# Interface mutations in a minibinder against a Flavobacterium PepSY-like protein

The target is a beta-lactamase-inhibitor-like, PepSY-like protein from Flavobacterium.

Target sequence: MLSSTTFYAQQFKFKTTSLTVLERGGRNNEWGKWSEPLDTQLYIVLDFDKSKIIVYSREIQHYRILENLPKEVTNVDEINSYLCKNQFGEAAKVSFLVRKDQSNKTQMYIYFTDIVFCYDITEVTE

Starting binder sequence: MKARLLKLGDTEATFEVTADDGLKFLMTVEFKKVSDDPNDDNPYQIKYMKVEPSGKEALSDGLSPRSMREFLRSLKKLIKEGSQ

A model of the two together, with the target as the first chain:
Amino acid sequence: MLSSTTFYAQQFKFKTTSLTVLERGGRNNEWGKWSEPLDTQLYIVLDFDKSKIIVYSREIQHYRILENLPKEVTNVDEINSYLCKNQFGEAAKVSFLVRKDQSNKTQMYIYFTDIVFCYDITEVTE
Amino acid sequence: MKARLLKLGDTEATFEVTADDGLKFLMTVEFKKVSDDPNDDNPYQIKYMKVEPSGKEALSDGLSPRSMREFLRSLKKLIKEGSQ
């Protein structure tokens, strides 16, 4: 066994496959169009013990979790969202979305007021 | 990450982008003017980006959302300057 069946610290690890970017702007502050998908292979750690999410881009992204939002579950989606601040003190919402009707395709959205990153991700078990 | 405007059309612009490690690649941006106010510092919206294959990882792996925001704003500034 004899790994413990009770974890007080739990990490989840992911690897990205693509990034799409959405920007808002202009006079009406309207959202534009999602970018062409950009290939990417980055490592992501979700660390509940340390209350942070780290994306290992060349410029490393640090998100300190301030609040876990209630889990949203529908027939087709499961969404876990976290209200965060990054290392510069900017507010961000980070959402992990599982598309149950698409073979559990998993995405991580990072929401700022004027830009959204969407990473397609796969969970890493090692 | 820095860009130099190479070509400017009515709805598209082509940039030479230099990554921090010196890699140079082409990027084409579809844009729309969304403000006619001459005092608007940010009158353009980027609608779509095409990145030369050699630059895709440099862009996606290199930038955080904060740095991407600043980079995109620098492209829009170059478009505004090139259209004057």

All structures and binding outcomes described here are computational predictions, not measurements.

## The junction of helices 1 and 2

The first variant, D61N/S64F, is predicted to bind more weakly than the starting design. Originally, binder Asp61 rests against target Leu42 and shares a backbone hydrogen bond with target Arg58, while binder Ser64 hydrogen-bonds to target Glu59. Phenylalanine cannot replace that hydroxyl, but the variant has no reliable bound model, and neither mutation can be singled out.

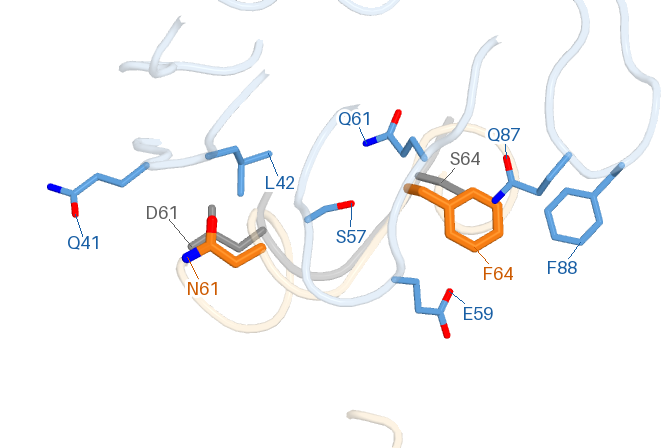
D61N/S64F, with old side chains in gray, new ones in orange and target residues, including Leu42, Glu59 and Gln61, in blue. Only one of the repeated predictions is pictured each time, with dashes for its possible hydrogen bonds; some don't hold up in repeat predictions, and the text doesn't count them.

Computed against the starting design, Y48R/S64R is strongly negative for binding. It removes the binder's Tyr48 ring, which lies along target Lys33 and Glu36, together with the Ser64 hydroxyl. The binder's placement becomes uncertain, and either loss could be responsible.

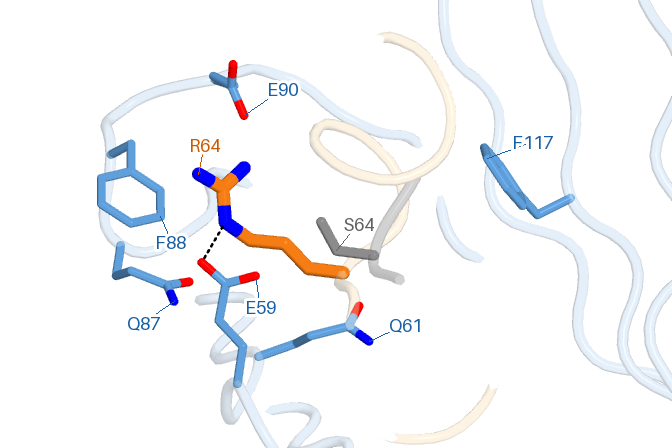
S64R with target Glu59, Gln61 and Phe88.

Following E30Q/P65M, the binder is expected to bind far more weakly. Binder Glu30, on strand 3, has no persistent target contact here, whereas Pro65 in helix 2 nestles against target Gln61, Phe112 and Phe117. Losing the compact proline is the likelier cause, though no dependable complex is available to show it.

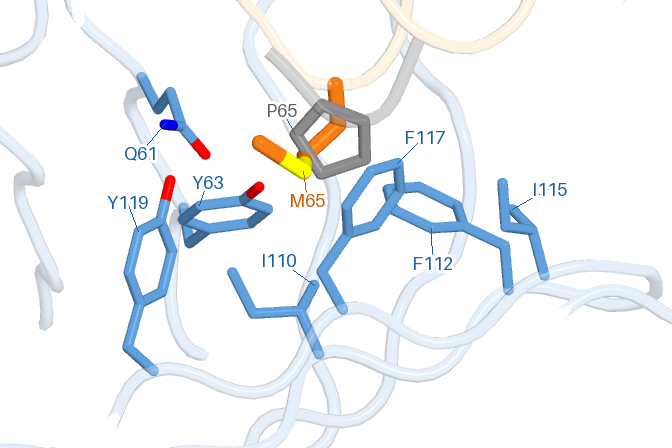
P65M with target Gln61, Phe112 and Phe117.

Relative to the starting design, K50S/D61N strengthens the predicted association, and both mutations are carried forward. On strand 4, binder Ser50 hydrogen-bonds to target Glu36, which the lysine only grazed. Binder Asn61 keeps the aspartate's contacts and adds hydrogen bonds to target Thr40 and the Gln41 backbone. Either mutation may supply the gain, and the tolerance of Asn61 here points to S64F as the earlier liability.

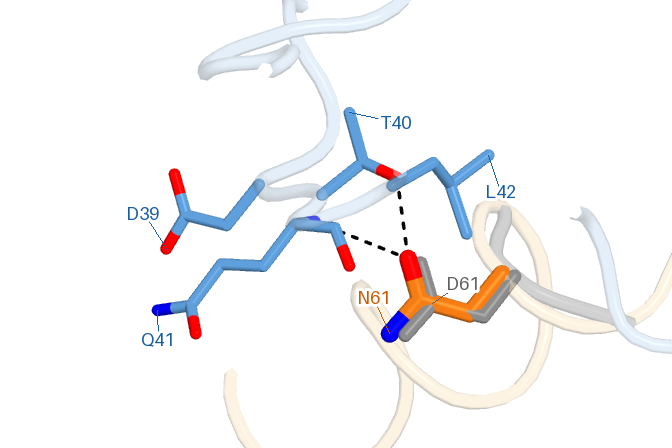
D61N with target Thr40, Gln41 and Leu42.

P65D is predicted to make the binder inferior to the best design so far. The aspartate still touches target Phe112 and Phe117 and hydrogen-bonds to target Tyr63 and Asn86, but its charge lies near target Glu90. Binder Met68 also loses contact with target Val21 and Ile115. Repulsion and poorer packing probably outweigh the new bonds.

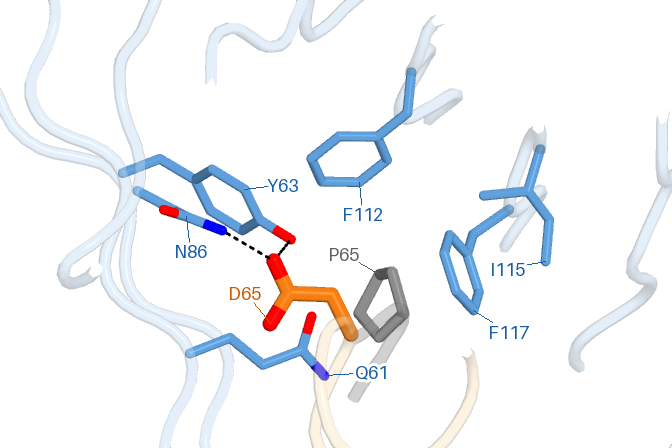
P65D with target Tyr63, Asn86, Phe112 and Phe117.

On this prediction, L63E/P65L would make binding much weaker. Binder Leu63, in the connecting loop, only brushes target Ser57, Gln61 and Phe117, and the variant cannot be placed reliably. The mutations are not separated, but the result again suggests that the target's aromatic patch suits a small, rigid proline.

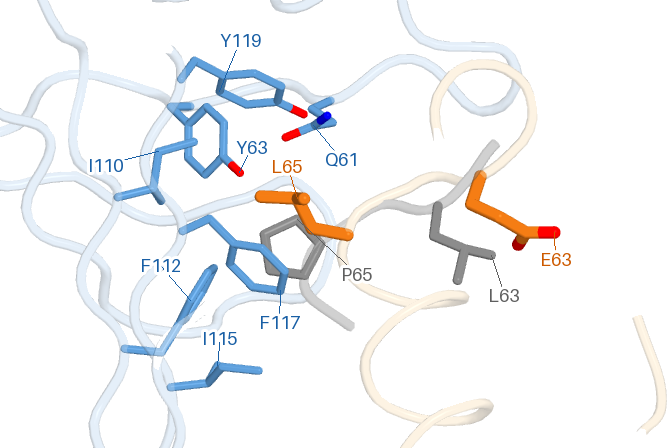
L63E/P65L with target Gln61, Phe112, Phe117 and Tyr119.

## Position 49 on strand 4

Computed against the best design so far, M49F is strongly positive for binding and is carried forward. Binder Phe49 retains the methionine's contacts with target Val21 and Ser35, reaches target Leu38 and forms a backbone hydrogen bond with target Glu36. Nearby, binder Lys47 bonds to the backbone of target Trp31, and binder Tyr48 settles against target Lys33 and Trp34. The ring appears to fill a hydrophobic site and seat the strand along the target.

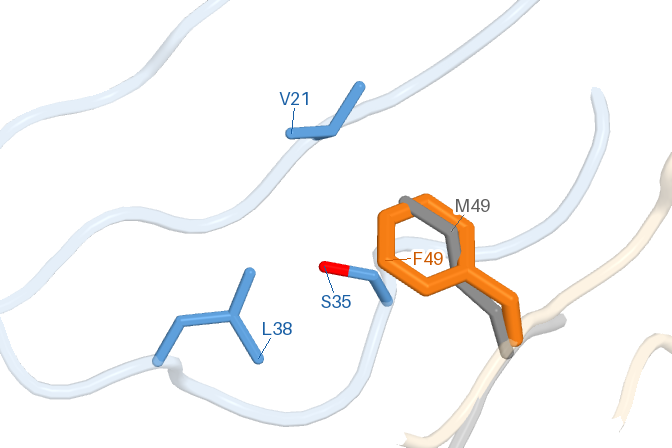
M49F with target Val21, Ser35 and Leu38.

Following F49L, the modelled binder binds more weakly. Leucine preserves the backbone bond and the contact with target Ser35, but reaches neither Val21 nor Leu38. Contacts elsewhere are both gained and lost. Hydrophobicity alone seems insufficient here without the broad surface of the ring.

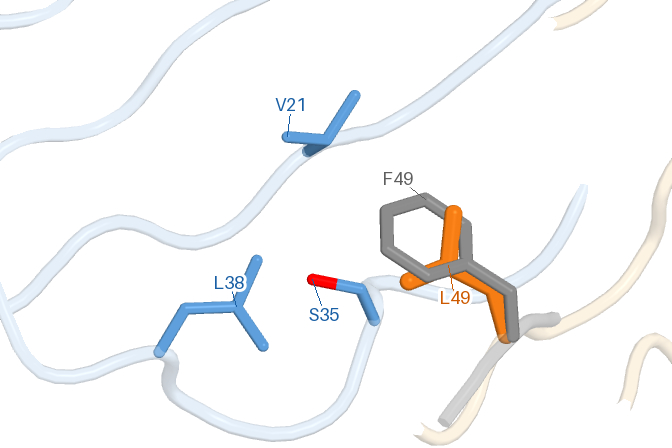
F49L with target Val21, Ser35 and Leu38.

## Helix 2 and the outlying loops

Relative to the best design so far, D40Q/R69H leaves the predicted association about the same and is not retained. The binder loses the salt bridge from its loop residue Asp40 to target Arg27, and those from Arg69 in helix 2 to target Glu90 and Asp114. Binder His69 instead leans on target Glu23 and Ile115. The bridges may contribute little, or new packing may compensate.

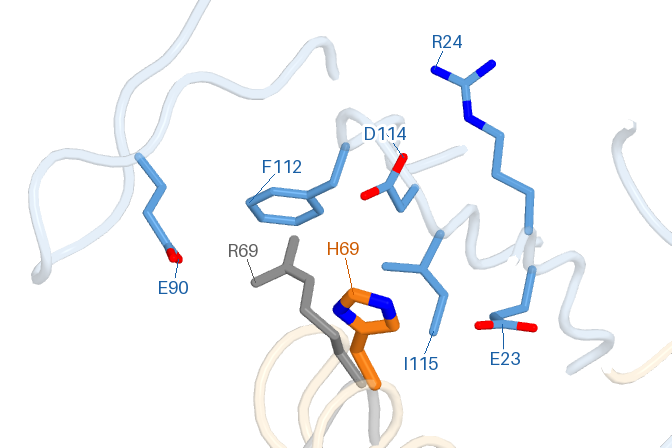
R69H with target Glu23, Glu90, Asp114 and Ile115.

M68E is expected to make the binder far inferior to the best design so far. Binder Met68 projects from helix 2 onto target Val21, Ile115 and Phe117, and with glutamate no convincing bound arrangement emerges. Burying a carboxylate among these nonpolar side chains would strip away its water without supplying a polar partner, which probably explains the loss.

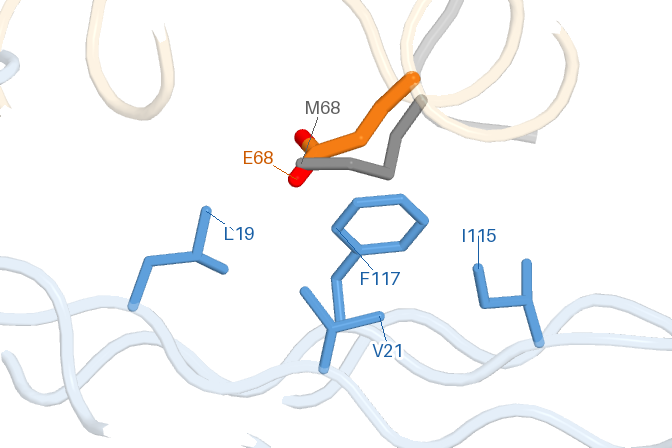
M68E with target Leu19, Val21, Ile115 and Phe117.

On this prediction, D20Q/D40E would make little difference to binding, and neither loop mutation is kept. Binder Gln20 turns a marginal contact with target Arg58 into a hydrogen bond, while binder Glu40 loses the bridge to target Arg27 despite keeping its charge. These effects may cancel, or both may be small.

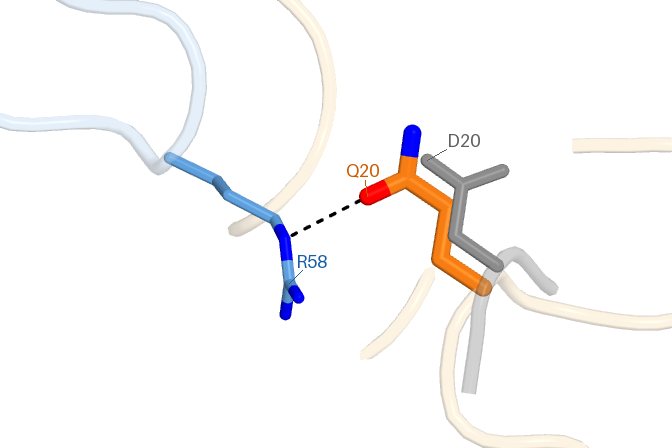
D20Q with target Arg58.

## The surface around target Leu38

Computed against the best design so far, F49L/L63M is negative for binding. Binder Leu49 again falls short of target Val21 and Leu38, and binder Met63 skims the same residues as the leucine it replaces. The result resembles F49L alone, with no evident rescue by the loop mutation.

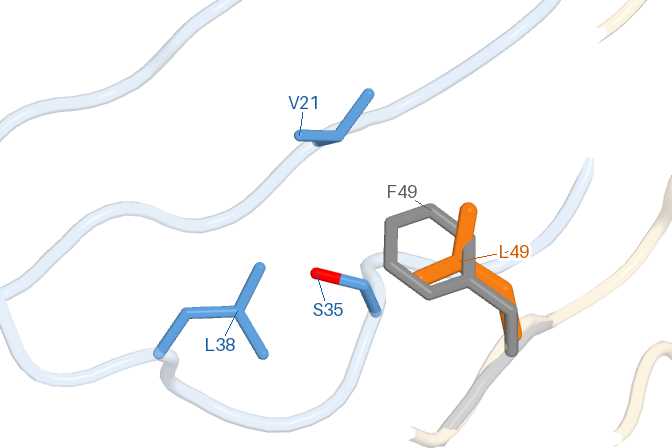
F49L in the double variant, with target Val21, Ser35 and Leu38.

Following S60A, the binder is predicted to bind more strongly, and the mutation is carried forward. Binder Ala60, on helix 1, stays against target Leu19 and Leu38 but gives up the serine's contact with target Thr40 and its hydrogen bond to the Asp39 backbone. Binder Asn61 now touches target Thr40, and binder Leu72 meets target Glu23. A small nonpolar group plausibly suits the target's leucines better than a hydroxyl.

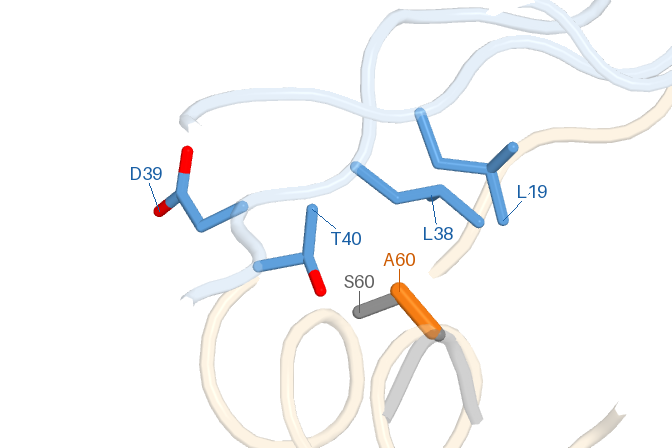
S60A with target Leu19, Leu38, Asp39 and Thr40.

Relative to the best design so far, A60I/R69M greatly weakens the modelled association. Binder Ile60 touches the same leucines as alanine, while binder Met69 loses the salt bridges and lies against target Phe112, Asp114 and Ile115. On the binder's strand 4, Tyr48 loses some packing and Phe49 its backbone bond. Because D40Q/R69H tolerates losing those bridges, crowding by the branched isoleucine is a plausible contributor, although it is not tested alone.

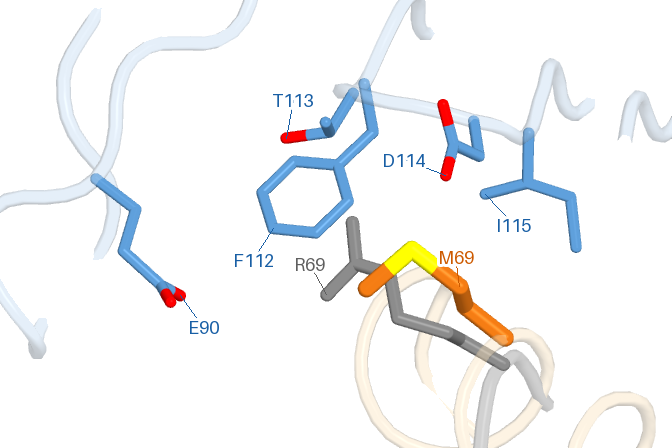
R69M with target Glu90, Phe112, Asp114 and Ile115.

## Polar positions on strand 4 and helix 2

Y48E is expected to leave the binder inferior to the best design so far. Binder Tyr48 spans target Lys33, Trp34, Ser35 and Glu36, whereas glutamate engages only Lys33. It forms a salt bridge there, but binder Glu30 loses its own bridge to that lysine. Exchanging charge partners apparently cannot repay the lost ring contacts.

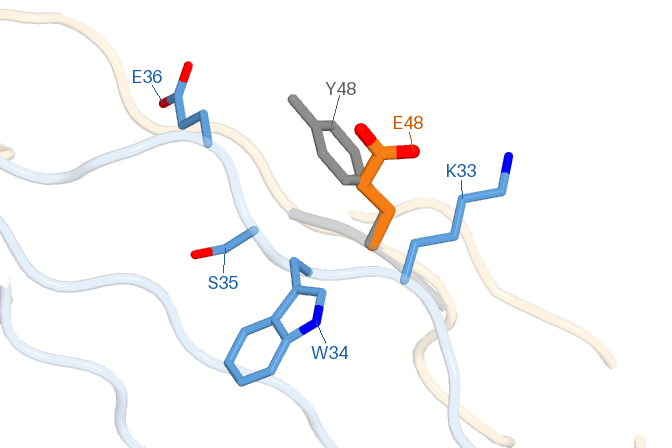
Y48E with target Lys33, Trp34, Ser35 and Glu36.

Q45R yields a poorer predicted binder than the best design so far. Binder Gln45 lies against target Arg24 and hydrogen-bonds to the backbone of target Glu30. Arginine trades these for contact with target Gly25 and a salt bridge to target Glu30, and binder Gly62 loses its backbone bond to target Glu59. A charge pair on this target loop may anchor the binder less well than the backbone bond from glutamine.

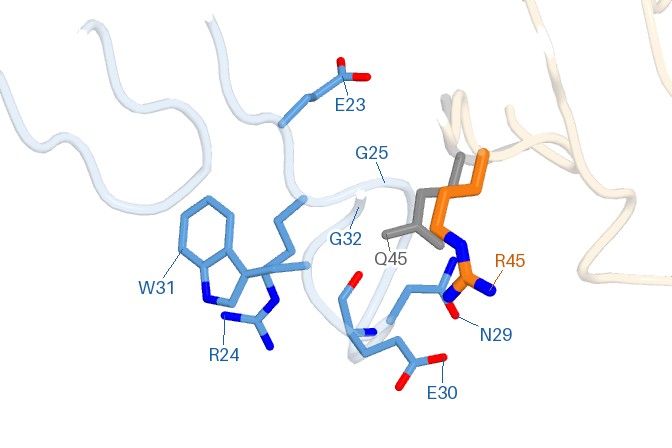
Q45R with target Arg24, Gly25 and Glu30.

On this prediction, S50R/R69D would make binding weaker. Binder Arg50 touches target Glu36, as serine does, without forming a salt bridge. Binder Asp69 contacts target Ile115 but loses the bridges to target Glu90 and Asp114. A negative charge probably fits poorly near these acids, though the mutations' effects cannot be separated.

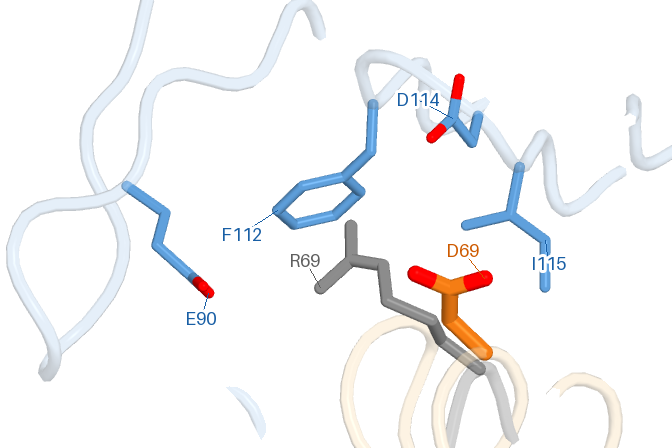
R69D with target Glu90, Asp114 and Ile115.

## The whole interface

The best design overall carries M49F/K50S/S60A/D61N. It is predicted to bind far better than the starting design, with a confidently modelled interface.

Final binder sequence: MKARLLKLGDTEATFEVTADDGLKFLMTVEFKKVSDDPNDDNPYQIKYFSVEPSGKEALANGLSPRSMREFLRSLKKLIKEGSQ

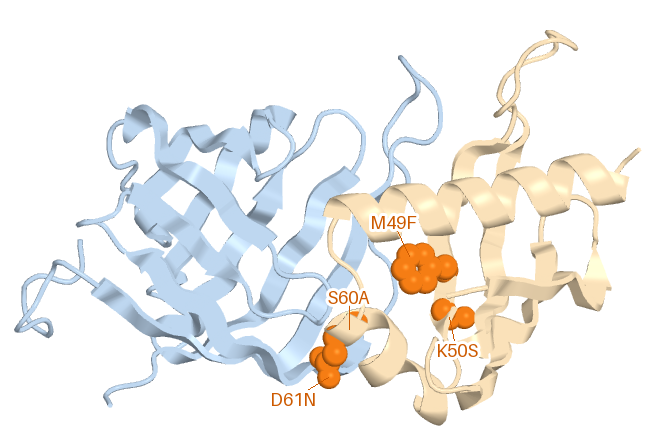
The final complex, with the target in pale blue, the binder in pale orange and the M49F/K50S/S60A/D61N side chains as orange spheres.

The predictions favor a binder whose nonpolar side chains match the target in size and shape: Phe49 against target Val21 and Leu38, a small Ala60 beside target Leu19 and Leu38, Pro65 on target Phe112 and Phe117, and Met68 on target Val21, Ile115 and Phe117. Along the binder's strand 4, they favor an aromatic Tyr48 and a neutral, hydrogen-bonding Gln45. Binder Ser50, Asn61 and Ser64 supply compact polar groups, although their support comes only from paired mutations.

The binder's loop positions 20 and 40 appear tolerant, and position 69 accepts arginine or histidine. The predictions disfavor acidic residues at binder positions 48, 65 and 68, leucine at 49 and arginine at 45, and less certainly bulky residues at 60, 64 and 65 or an acid at 69. On this target, they favor preserving close hydrophobic packing over trading it for an extra hydrogen bond or salt bridge.